Fitting a minibinder to a STAS/SEC14 domain

A site that mixes hydrophobic side chains with charged groups and exposed backbone poses a chemical problem: a binder must displace water without leaving polar atoms unpartnered. Here the site belongs to a STAS/SEC14 domain-containing protein from Cytophagales, and the binder is a helical, 84-residue miniprotein. All structures and outcomes are computed predictions, with nothing measured in a laboratory.

Target sequence: MTETIYSNELITQTGNPYFTIEAKEGENFIRATWTGFINVERAKKGILEEIAAIQKTGITNLLVDNRKQTGPFPKEIDQWVTEEITPKLEALGGAKFAQILSSNVFTEVSAKNMANNEDVNDQQAISMANFANEEDALKWLIG

Starting binder: DDDSPFHSPQLLLHVMSVARRRAGRLRAALAAGDRRRVRRILRRVRRRVRRQLGGPVPDATLRHYARVVRRHSLRRARREAAAA

The predicted pose of the binder on its target:
Amino acid sequence: MTETIYSNELITQTGNPYFTIEAKEGENFIRATWTGFINVERAKKGILEEIAAIQKTGITNLLVDNRKQTGPFPKEIDQWVTEEITPKLEALGGAKFAQILSSNVFTEVSAKNMANNEDVNDQQAISMANFANEEDALKWLIG
Amino acid sequence: DDDSPFHSPQLLLHVMSVARRRAGRLRAALAAGDRRRVRRILRRVRRRVRRQLGGPVPDATLRHYARVVRRHSLRRARREAAAA
Repeated sequence: MTETIYSNELITQTGNPYFTIEAKEGENFIRATWTGFINVERAKKGILEEIAAIQKTGITNLLVDNRKQTGPFPKEIDQWVTEEITPKLEALGGAKFAQILSSNVFTEVSAKNMANNEDVNDQQAISMANFANEEDALKWLIG
Repeated sequence: DDDSPFHSPQLLLHVMSVARRRAGRLRAALAAGDRRRVRRILRRVRRRVRRQLGGPVPDATLRHYARVVRRHSLRRARREAAAA
């Protein structure tokens, strides 16, 4: 029986979820889901929730589902991510992100890139890889 | 390139981690104005990250990385000058 050991939800002013995060006992990964348009404030709040989840659970494998996200993350957060989030993650011992993107995104890139994910060097503190489906993402993330 | 769906906070974090060992070399090349060496270092980082990803490495991501390294070097130099 799998119990939820961490759960949070961030909502818009109209009550629509734009970020959800959960971890379950024994699964060895955190599930984060982004939905809709993600502005700077929403991006920062959601990323900080990912940090909080890692801190609370000790789990550093993140399955990040972006399939329902509308458009990219705003590039205006890039400096903040680099300066504020990188050191927080490094202090926590790193993190591994398996990102699930919609198949429409992969249609815009070469098909060979979709087929050639390589294992990340385990000595690398922070790593990510892109996938078109959850099964492949989980296989890479937790084996 | 700037609007790539592959340019993401997770990719920035990944690139920073992959390129950590090369940050000193990149910093030195930037300080020397050695554009050829800067391009060579960034090409190697791009090549390594692309093999690890399931997608392209946007030029905007690598330019941001170089900018961060340069800015960090300037802040460090100012702190050392002020402490002297």

Each design mutates the incumbent, the best binder so far. Mutated residues belong to the binder, and the partners they touch belong to the target.

Problem 1. Leu12 touches target Asp78, while Leu13 nestles among Val81, Ile85, Thr86, Leu89, Phe97 and Ile126. Does Leu12Tyr + Leu13Trp, in helix 1, give the target a stronger partner than the starting binder?

Solution. No, a far weaker one is predicted, with no reliable placement on the target. Two larger neighbors may crowd the helix out, though neither can be blamed alone.

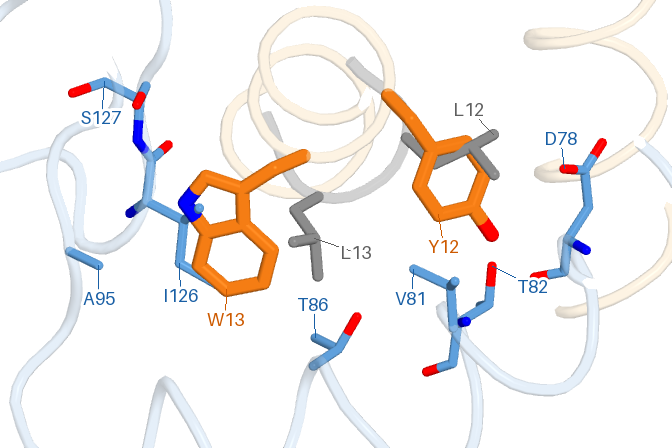
Leu12Tyr + Leu13Trp overlaid on the earlier pose, with old side chains gray, new ones orange and target residues, including Asp78, Val81 and Ile126, blue. Each close-up shows one of several predicted models, with close polar atoms joined by dashes; the text counts only contacts that most of the models share.

Problem 2. In helix 1, Pro9 rests against Ile47, Phe73, Ile77 and Val81. His14 touches Ser127 and Met128, hydrogen-bonding to the latter's backbone. Does Pro9Asp + His14Phe damage the interface?

Solution. Yes, predicted binding suffers badly, and the pose becomes uncertain. Burying aspartate's charge among hydrophobic residues is a plausible cause, though phenylalanine may contribute.

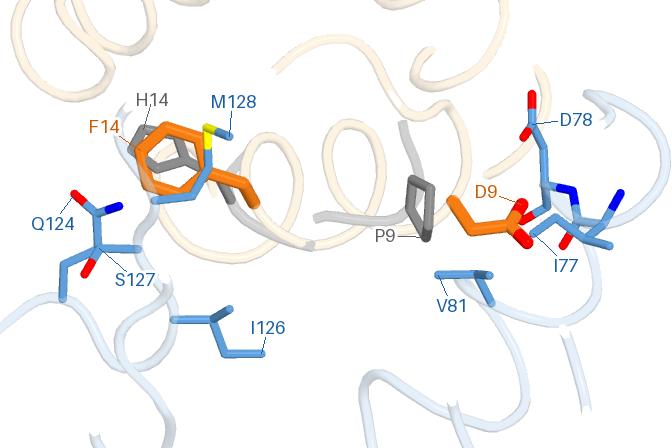
Pro9Asp + His14Phe overlaid on the earlier pose, near target Ile77, Val81 and Met128.

Problem 3. Leu13 occupies the hydrophobic patch around Val81. His64, in helix 3, touches Asp78 and Gln79 and hydrogen-bonds to Thr82 and the Asp78 backbone. What is the verdict on Leu13Arg + His64Asn?

Solution. Unfavorable: much weaker predicted binding, with no dependable pose. Arginine's charge probably suits the patch poorly, and asparagine may not reach histidine's partners.

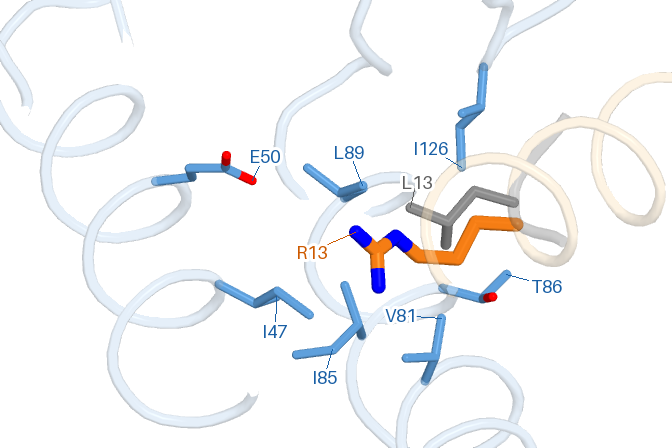
Leu13Arg overlaid on the earlier pose, near target Val81, Ile85 and Leu89.

Problem 4. Gln10, in helix 1, lies against Phe97 and Met128. Is Gln10Tyr tolerated without loss of affinity?

Solution. Yes, and predicted affinity even improves, making this the incumbent. Tyr10 keeps those partners, adds packing against Glu50, Val64, Phe73 and Gln99, and hydrogen-bonds to Trp34 and Glu50. Its ring appears to fill a largely hydrophobic pocket while its hydroxyl satisfies the polar groups within.

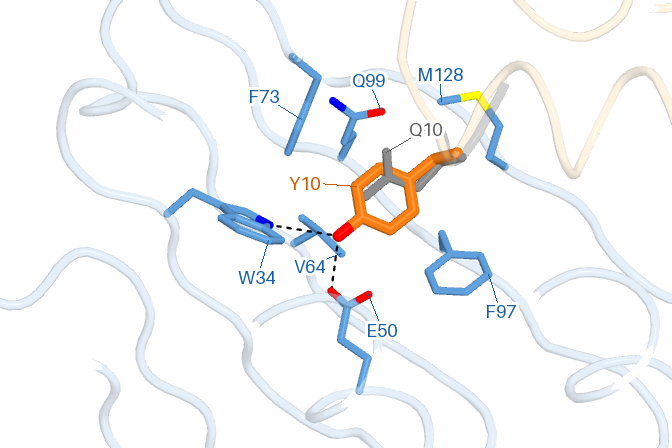
Gln10Tyr among target Trp34, Glu50, Phe73 and Phe97.

Problem 5. Tyr10 now fills that pocket, and His14 hydrogen-bonds to Gln124 and the Met128 backbone. Does Tyr10Gln + His14Val make a stronger partner than the incumbent?

Solution. No, the model predicts a far weaker one and cannot place it reliably. The reversion presumably surrenders tyrosine's gain. Since the starting binder docks with glutamine, valine, a poor helix former, probably hurts too.

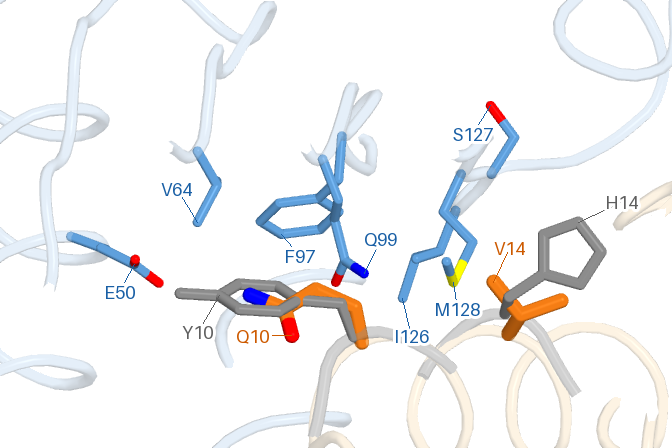
Tyr10Gln + His14Val near target Glu50, Phe97 and Met128.

Problem 6. Leu13 touches Val81, Ile85, Thr86, Leu89 and Ile126, and Arg21, farther along helix 1, hydrogen-bonds to Gln123. Does Leu13Ile + Arg21Ile harm the interface?

Solution. Yes, binding is expected to suffer. Ile13 loses Ile85 and Thr86, and Ile21 only grazes Asn121 and Gln123. Binder Tyr10 also loses Met128, although binder Arg20 gains packing against Glu90. Isoleucine's branching near the backbone may fit the patch less well, but the two effects are not separated.

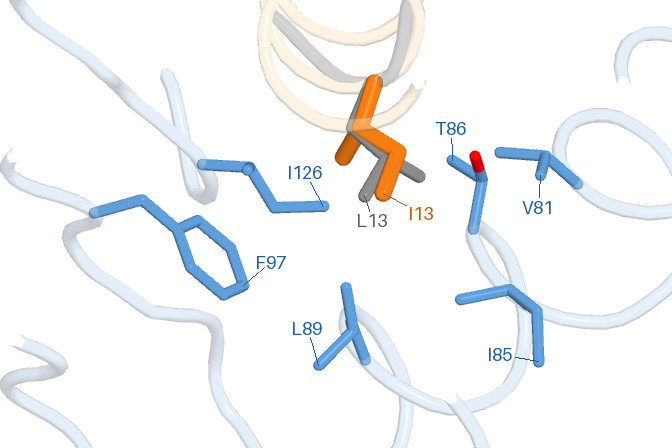
Leu13Ile among target Val81, Ile85, Thr86 and Leu89.

Problem 7. Leu13 remains in its patch between Val81 and Ile126. What is the verdict on Leu13Tyr?

Solution. Indifferent: no real change in predicted binding. Tyr13 trades Thr86 for Phe97, while binder His64 gains Thr82 and binder Pro9 loses Ile77. The patch seems to accept this ring without rewarding it, and leucine stays.

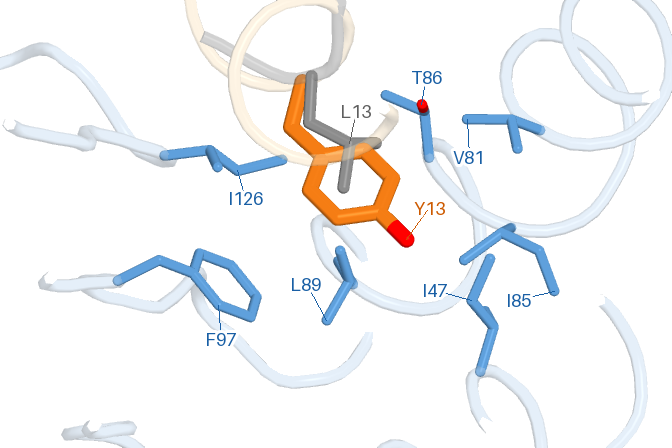
Leu13Tyr among target Val81, Leu89 and Phe97.

Problem 8. Asp3, in the opening loop, forms a salt bridge with target Lys75, as does helix 3's Arg75 with target Glu83. Is Asp3Ala + Arg75Tyr tolerated?

Solution. Yes, with computed affinity essentially unchanged, so the incumbent stands. Ala3 brushes Pro72, Tyr75 finds no lasting partner, and binder Tyr10 loses Gln99. These bridges may add little because water competes for their charges.

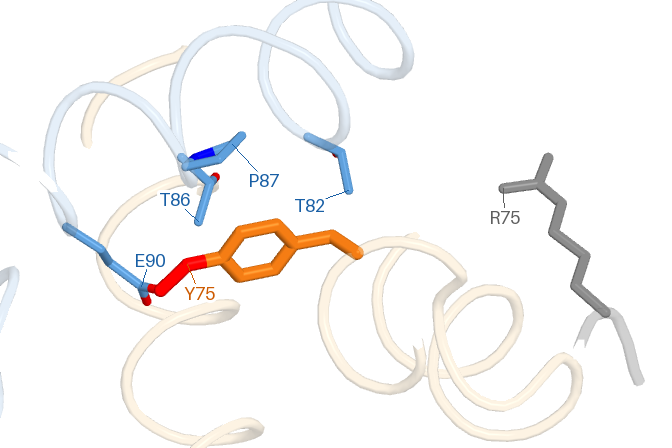
Arg75Tyr near target Thr86 and Glu90, with the old binder overlaid on the new pose.

Problem 9. Tyr10 hydrogen-bonds to Trp34 and Glu50 in its pocket, and Arg21 to Gln123. Does Tyr10Ser + Arg21Asn give the target a stronger partner?

Solution. No, a much weaker one is predicted, without a trustworthy pose. Serine keeps a hydroxyl but lacks the ring that fills the pocket and provides reach. That is the likelier cause, though Arg21Asn is not tested alone.

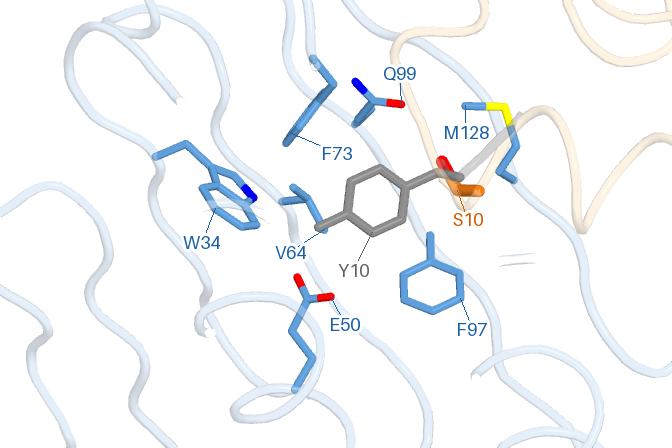
Tyr10Ser overlaid on the earlier pose, near target Trp34, Glu50 and Phe73.

Problem 10. Arg71, in helix 3, forms a salt bridge with Glu83. Does Arg71Tyr damage the interface?

Solution. No, predicted binding holds, and the incumbent stays. Tyr71 hardly reaches Glu83, and binder Arg75 loses its bridge too, suggesting that pairing with this glutamate is dispensable.

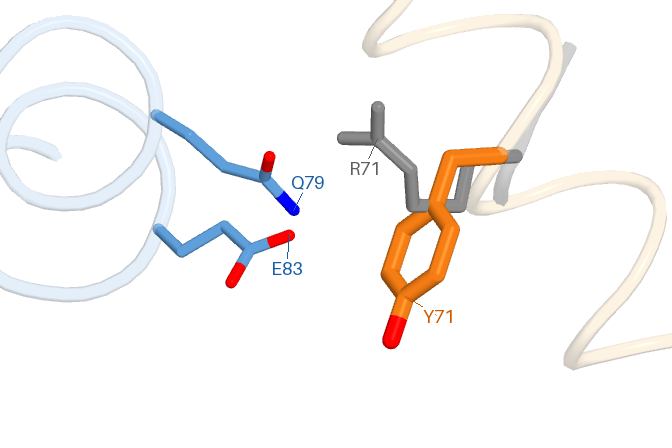
Arg71Tyr beside target Gln79 and Glu83.

Problem 11. Leu11, in helix 1, only skims Met128. What is the verdict on Leu11Ile?

Solution. Indifferent: modelled binding is about the same, so leucine remains. Ile11 settles against Met128 and binder His64 gains Thr82, but binder Phe6 loses Leu101. These small shifts may cancel.

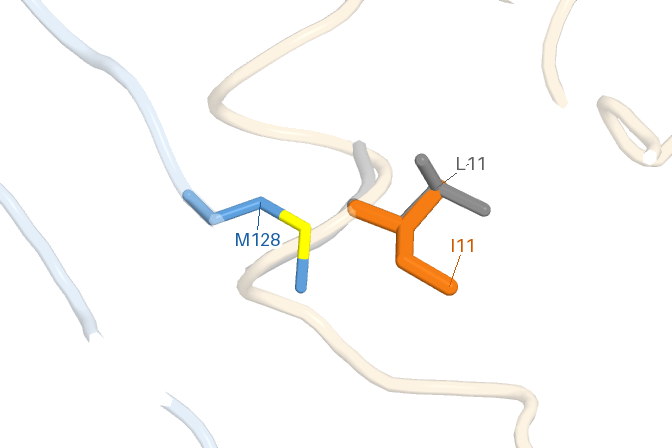
Leu11Ile beside target Met128.

Problem 12. Arg20, in helix 1, makes a salt bridge with Glu90. Is Arg20His tolerated without loss of affinity?

Solution. Yes, predicted affinity holds level, and the incumbent is kept. His20 has no consistent partner, and binder Tyr10 and Val18 lose Gln99 and Gln124, respectively. This salt bridge also appears to contribute little.

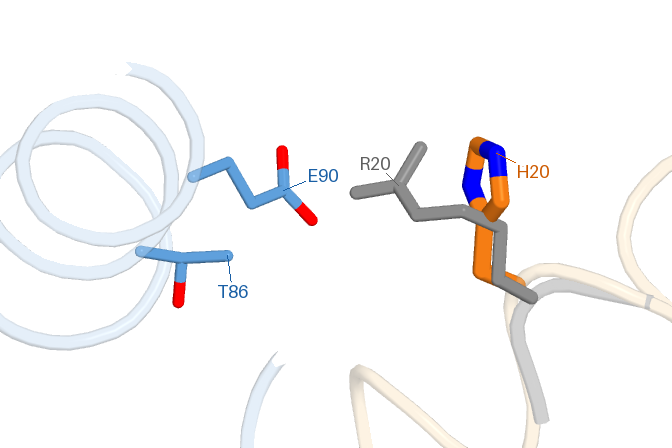
Arg20His near target Thr86 and Glu90.

Problem 13. Leu13 sits in the Val81 patch, and Arg75 pairs with Glu83. Does Leu13Tyr + Arg75His make a stronger partner?

Solution. No, an equivalent one is predicted, and neither mutation is kept. Tyr13 again exchanges Thr86 for Phe97, while His75 makes no stable contact. Binder Pro9 loses Ile77, and binder Ser8 its hydrogen bond to Gln99. The result fits the tolerance already seen at both positions.

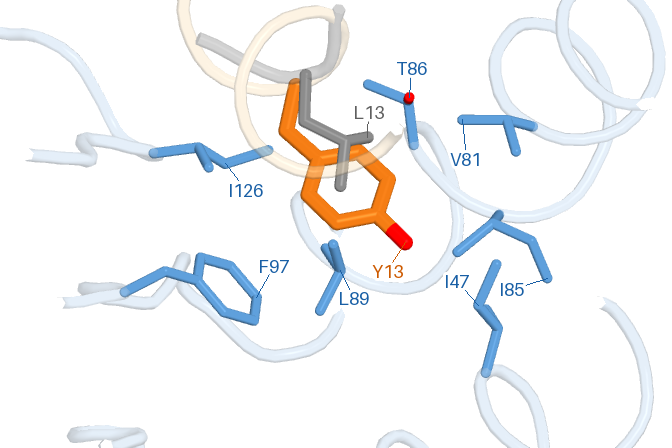
Leu13Tyr among target Ile85, Phe97 and Ile126.

Problem 14. His7, in the opening loop, touches target Lys75 and hydrogen-bonds to Asp78. His14 lies on Ser127 and Met128, hydrogen-bonding to Gln124 and the Met128 backbone. Does His7Gly + His14Leu damage the interface?

Solution. No, predicted binding benefits greatly, and this becomes the incumbent. Gly7 just brushes Pro72 and Phe73, and Leu14 rests on Met128. Binder Leu12 and Arg20 gain packing against Thr82 and Glu90, respectively, and binder His64 hydrogen-bonds to Asp78. Binder Phe6 loses Leu101, Pro9 loses Val81, and Arg21 loses a hydrogen bond to Gln123.

These contacts do not readily explain so large a gain. Leucine may stabilize the helix and cost less to bury, and glycine may let the loop turn more easily, but neither earns the credit alone.

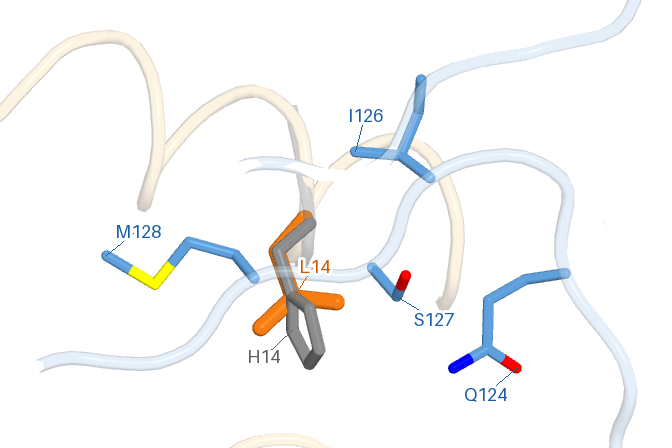
His14Leu beside target Gln124, Ser127 and Met128.

Problem 15. In helix 1, Arg21 now hydrogen-bonds to the Gln123 backbone, and Arg22 grazes Asp122. What is the verdict on Arg21Lys + Arg22Asn?

Solution. Indifferent: no real change is computed, and the incumbent stands. Lys21 keeps the backbone bond and touches Asp122, while Asn22 has no regular partner. Lysine apparently does arginine's job.

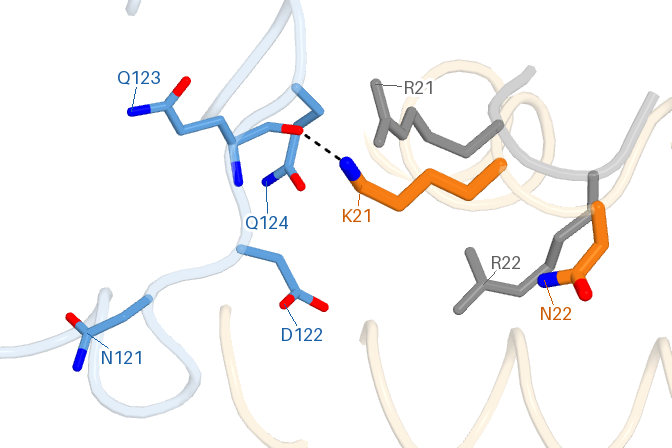
Arg21Lys + Arg22Asn near target Asp122 and Gln123.

Problem 16. Pro5, in the opening loop, now has no persistent target contact, while Arg21 bonds to the Gln123 backbone. Is Pro5Asp + Arg21Pro tolerated?

Solution. Yes, and predicted affinity even improves, so both mutations enter the incumbent. Asp5 skims Pro72, and Pro21 has no steady partner. Binder Phe6 gains Val105 and binder Leu14 gains Ser127, while binder Ser17 loses Gln124. Direct contacts explain little here. Removing one proline and adding another may adjust how the loop and helix sit.

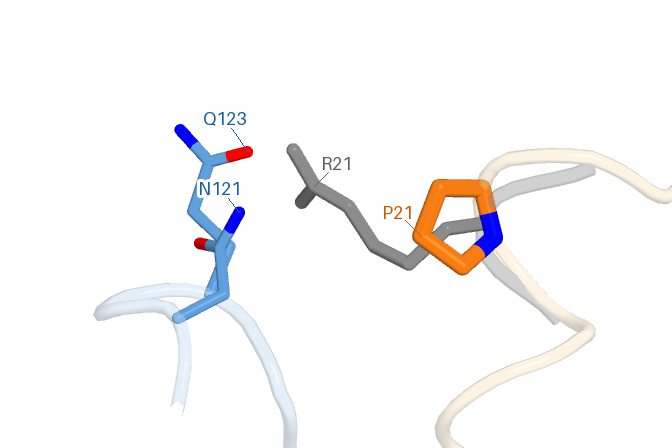
Arg21Pro near target Asn121 and Gln123.

Problem 17. Leu11 grazes Met128. Gln52, in helix 2, touches Asp119 and Val120 and hydrogen-bonds to Gln124. Does Leu11Glu + Gln52Tyr give the target a stronger partner?

Solution. No, a weaker one is predicted. Glu11 touches Met128 and hydrogen-bonds to Asn130, while Tyr52 lies against Met114, Val120 and Gln124 without glutamine's hydrogen bond. Binder Ser17 and Val18 gain hydrogen bonds to Gln124, but binder Tyr10, Leu14 and Arg48 lose Met128, Ser127 and the Asp119 backbone, respectively. A partly buried charge or disturbed packing may outweigh the new bonds.

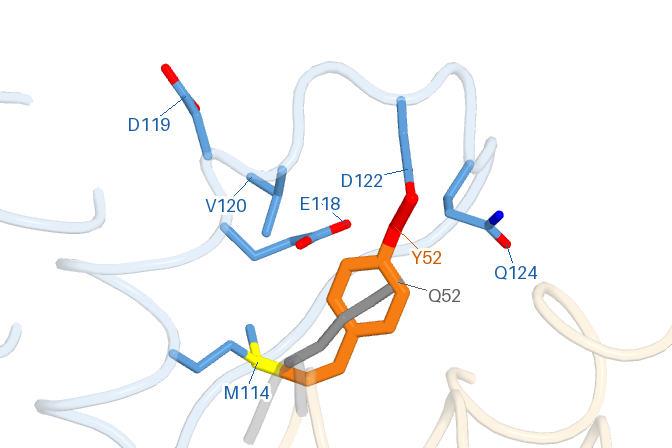
Gln52Tyr among target Met114, Asp119, Val120 and Gln124.

Problem 18. Asp5, in the opening loop, lightly touches Pro72. Does Asp5Glu harm the interface?

Solution. No, binding is expected to hold, and aspartate stays. Glu5 makes no lasting contact, so either acid probably faces mostly water.

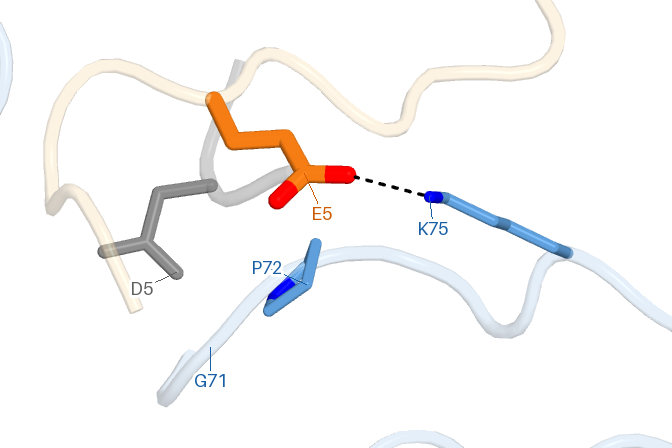
Asp5Glu near target Pro72 and Lys75.

The best design overall comes from Problem 16 and carries Pro5Asp + His7Gly + Gln10Tyr + His14Leu + Arg21Pro. Its interface is confidently modelled, and its predicted binding is far better than the starting binder's.

Final binder: DDDSDFGSPYLLLLVMSVARPRAGRLRAALAAGDRRRVRRILRRVRRRVRRQLGGPVPDATLRHYARVVRRHSLRRARREAAAA

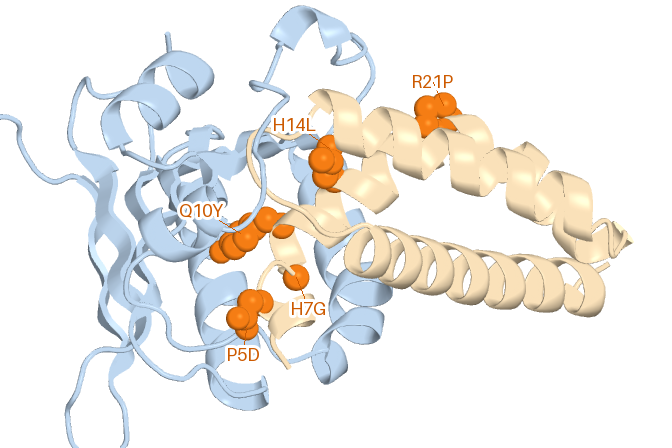
The final complex, with the target pale blue, the binder pale orange and side chains that differ from the start as orange spheres.

The predictions favor an interface carried by binder helix 1. Position 10 wants tyrosine, with its ring against target Val64, Phe73 and Phe97 and its hydroxyl reaching Trp34 and Glu50. Position 13 takes leucine or tyrosine against the target's Val81, Ile85 and Leu89. Binder Pro9 supplies compact nonpolar packing, and binder Ser17 hydrogen-bonds to the target backbone. Leu14, lying on target Met128, is favored together with Gly7 in the binder's loop, as Asp5 is together with Pro21.

Salt bridges from binder positions 3, 20, 71 and 75 appear replaceable, and extra hydrogen bonds do not guarantee a gain. The warnings all come from paired mutations, so they are tentative: avoid charge at 9 or 13, shorter side chains at 10, isoleucine at 13, valine at 14, large rings at 12 and 13 together, and glutamate at 11 combined with tyrosine at 52.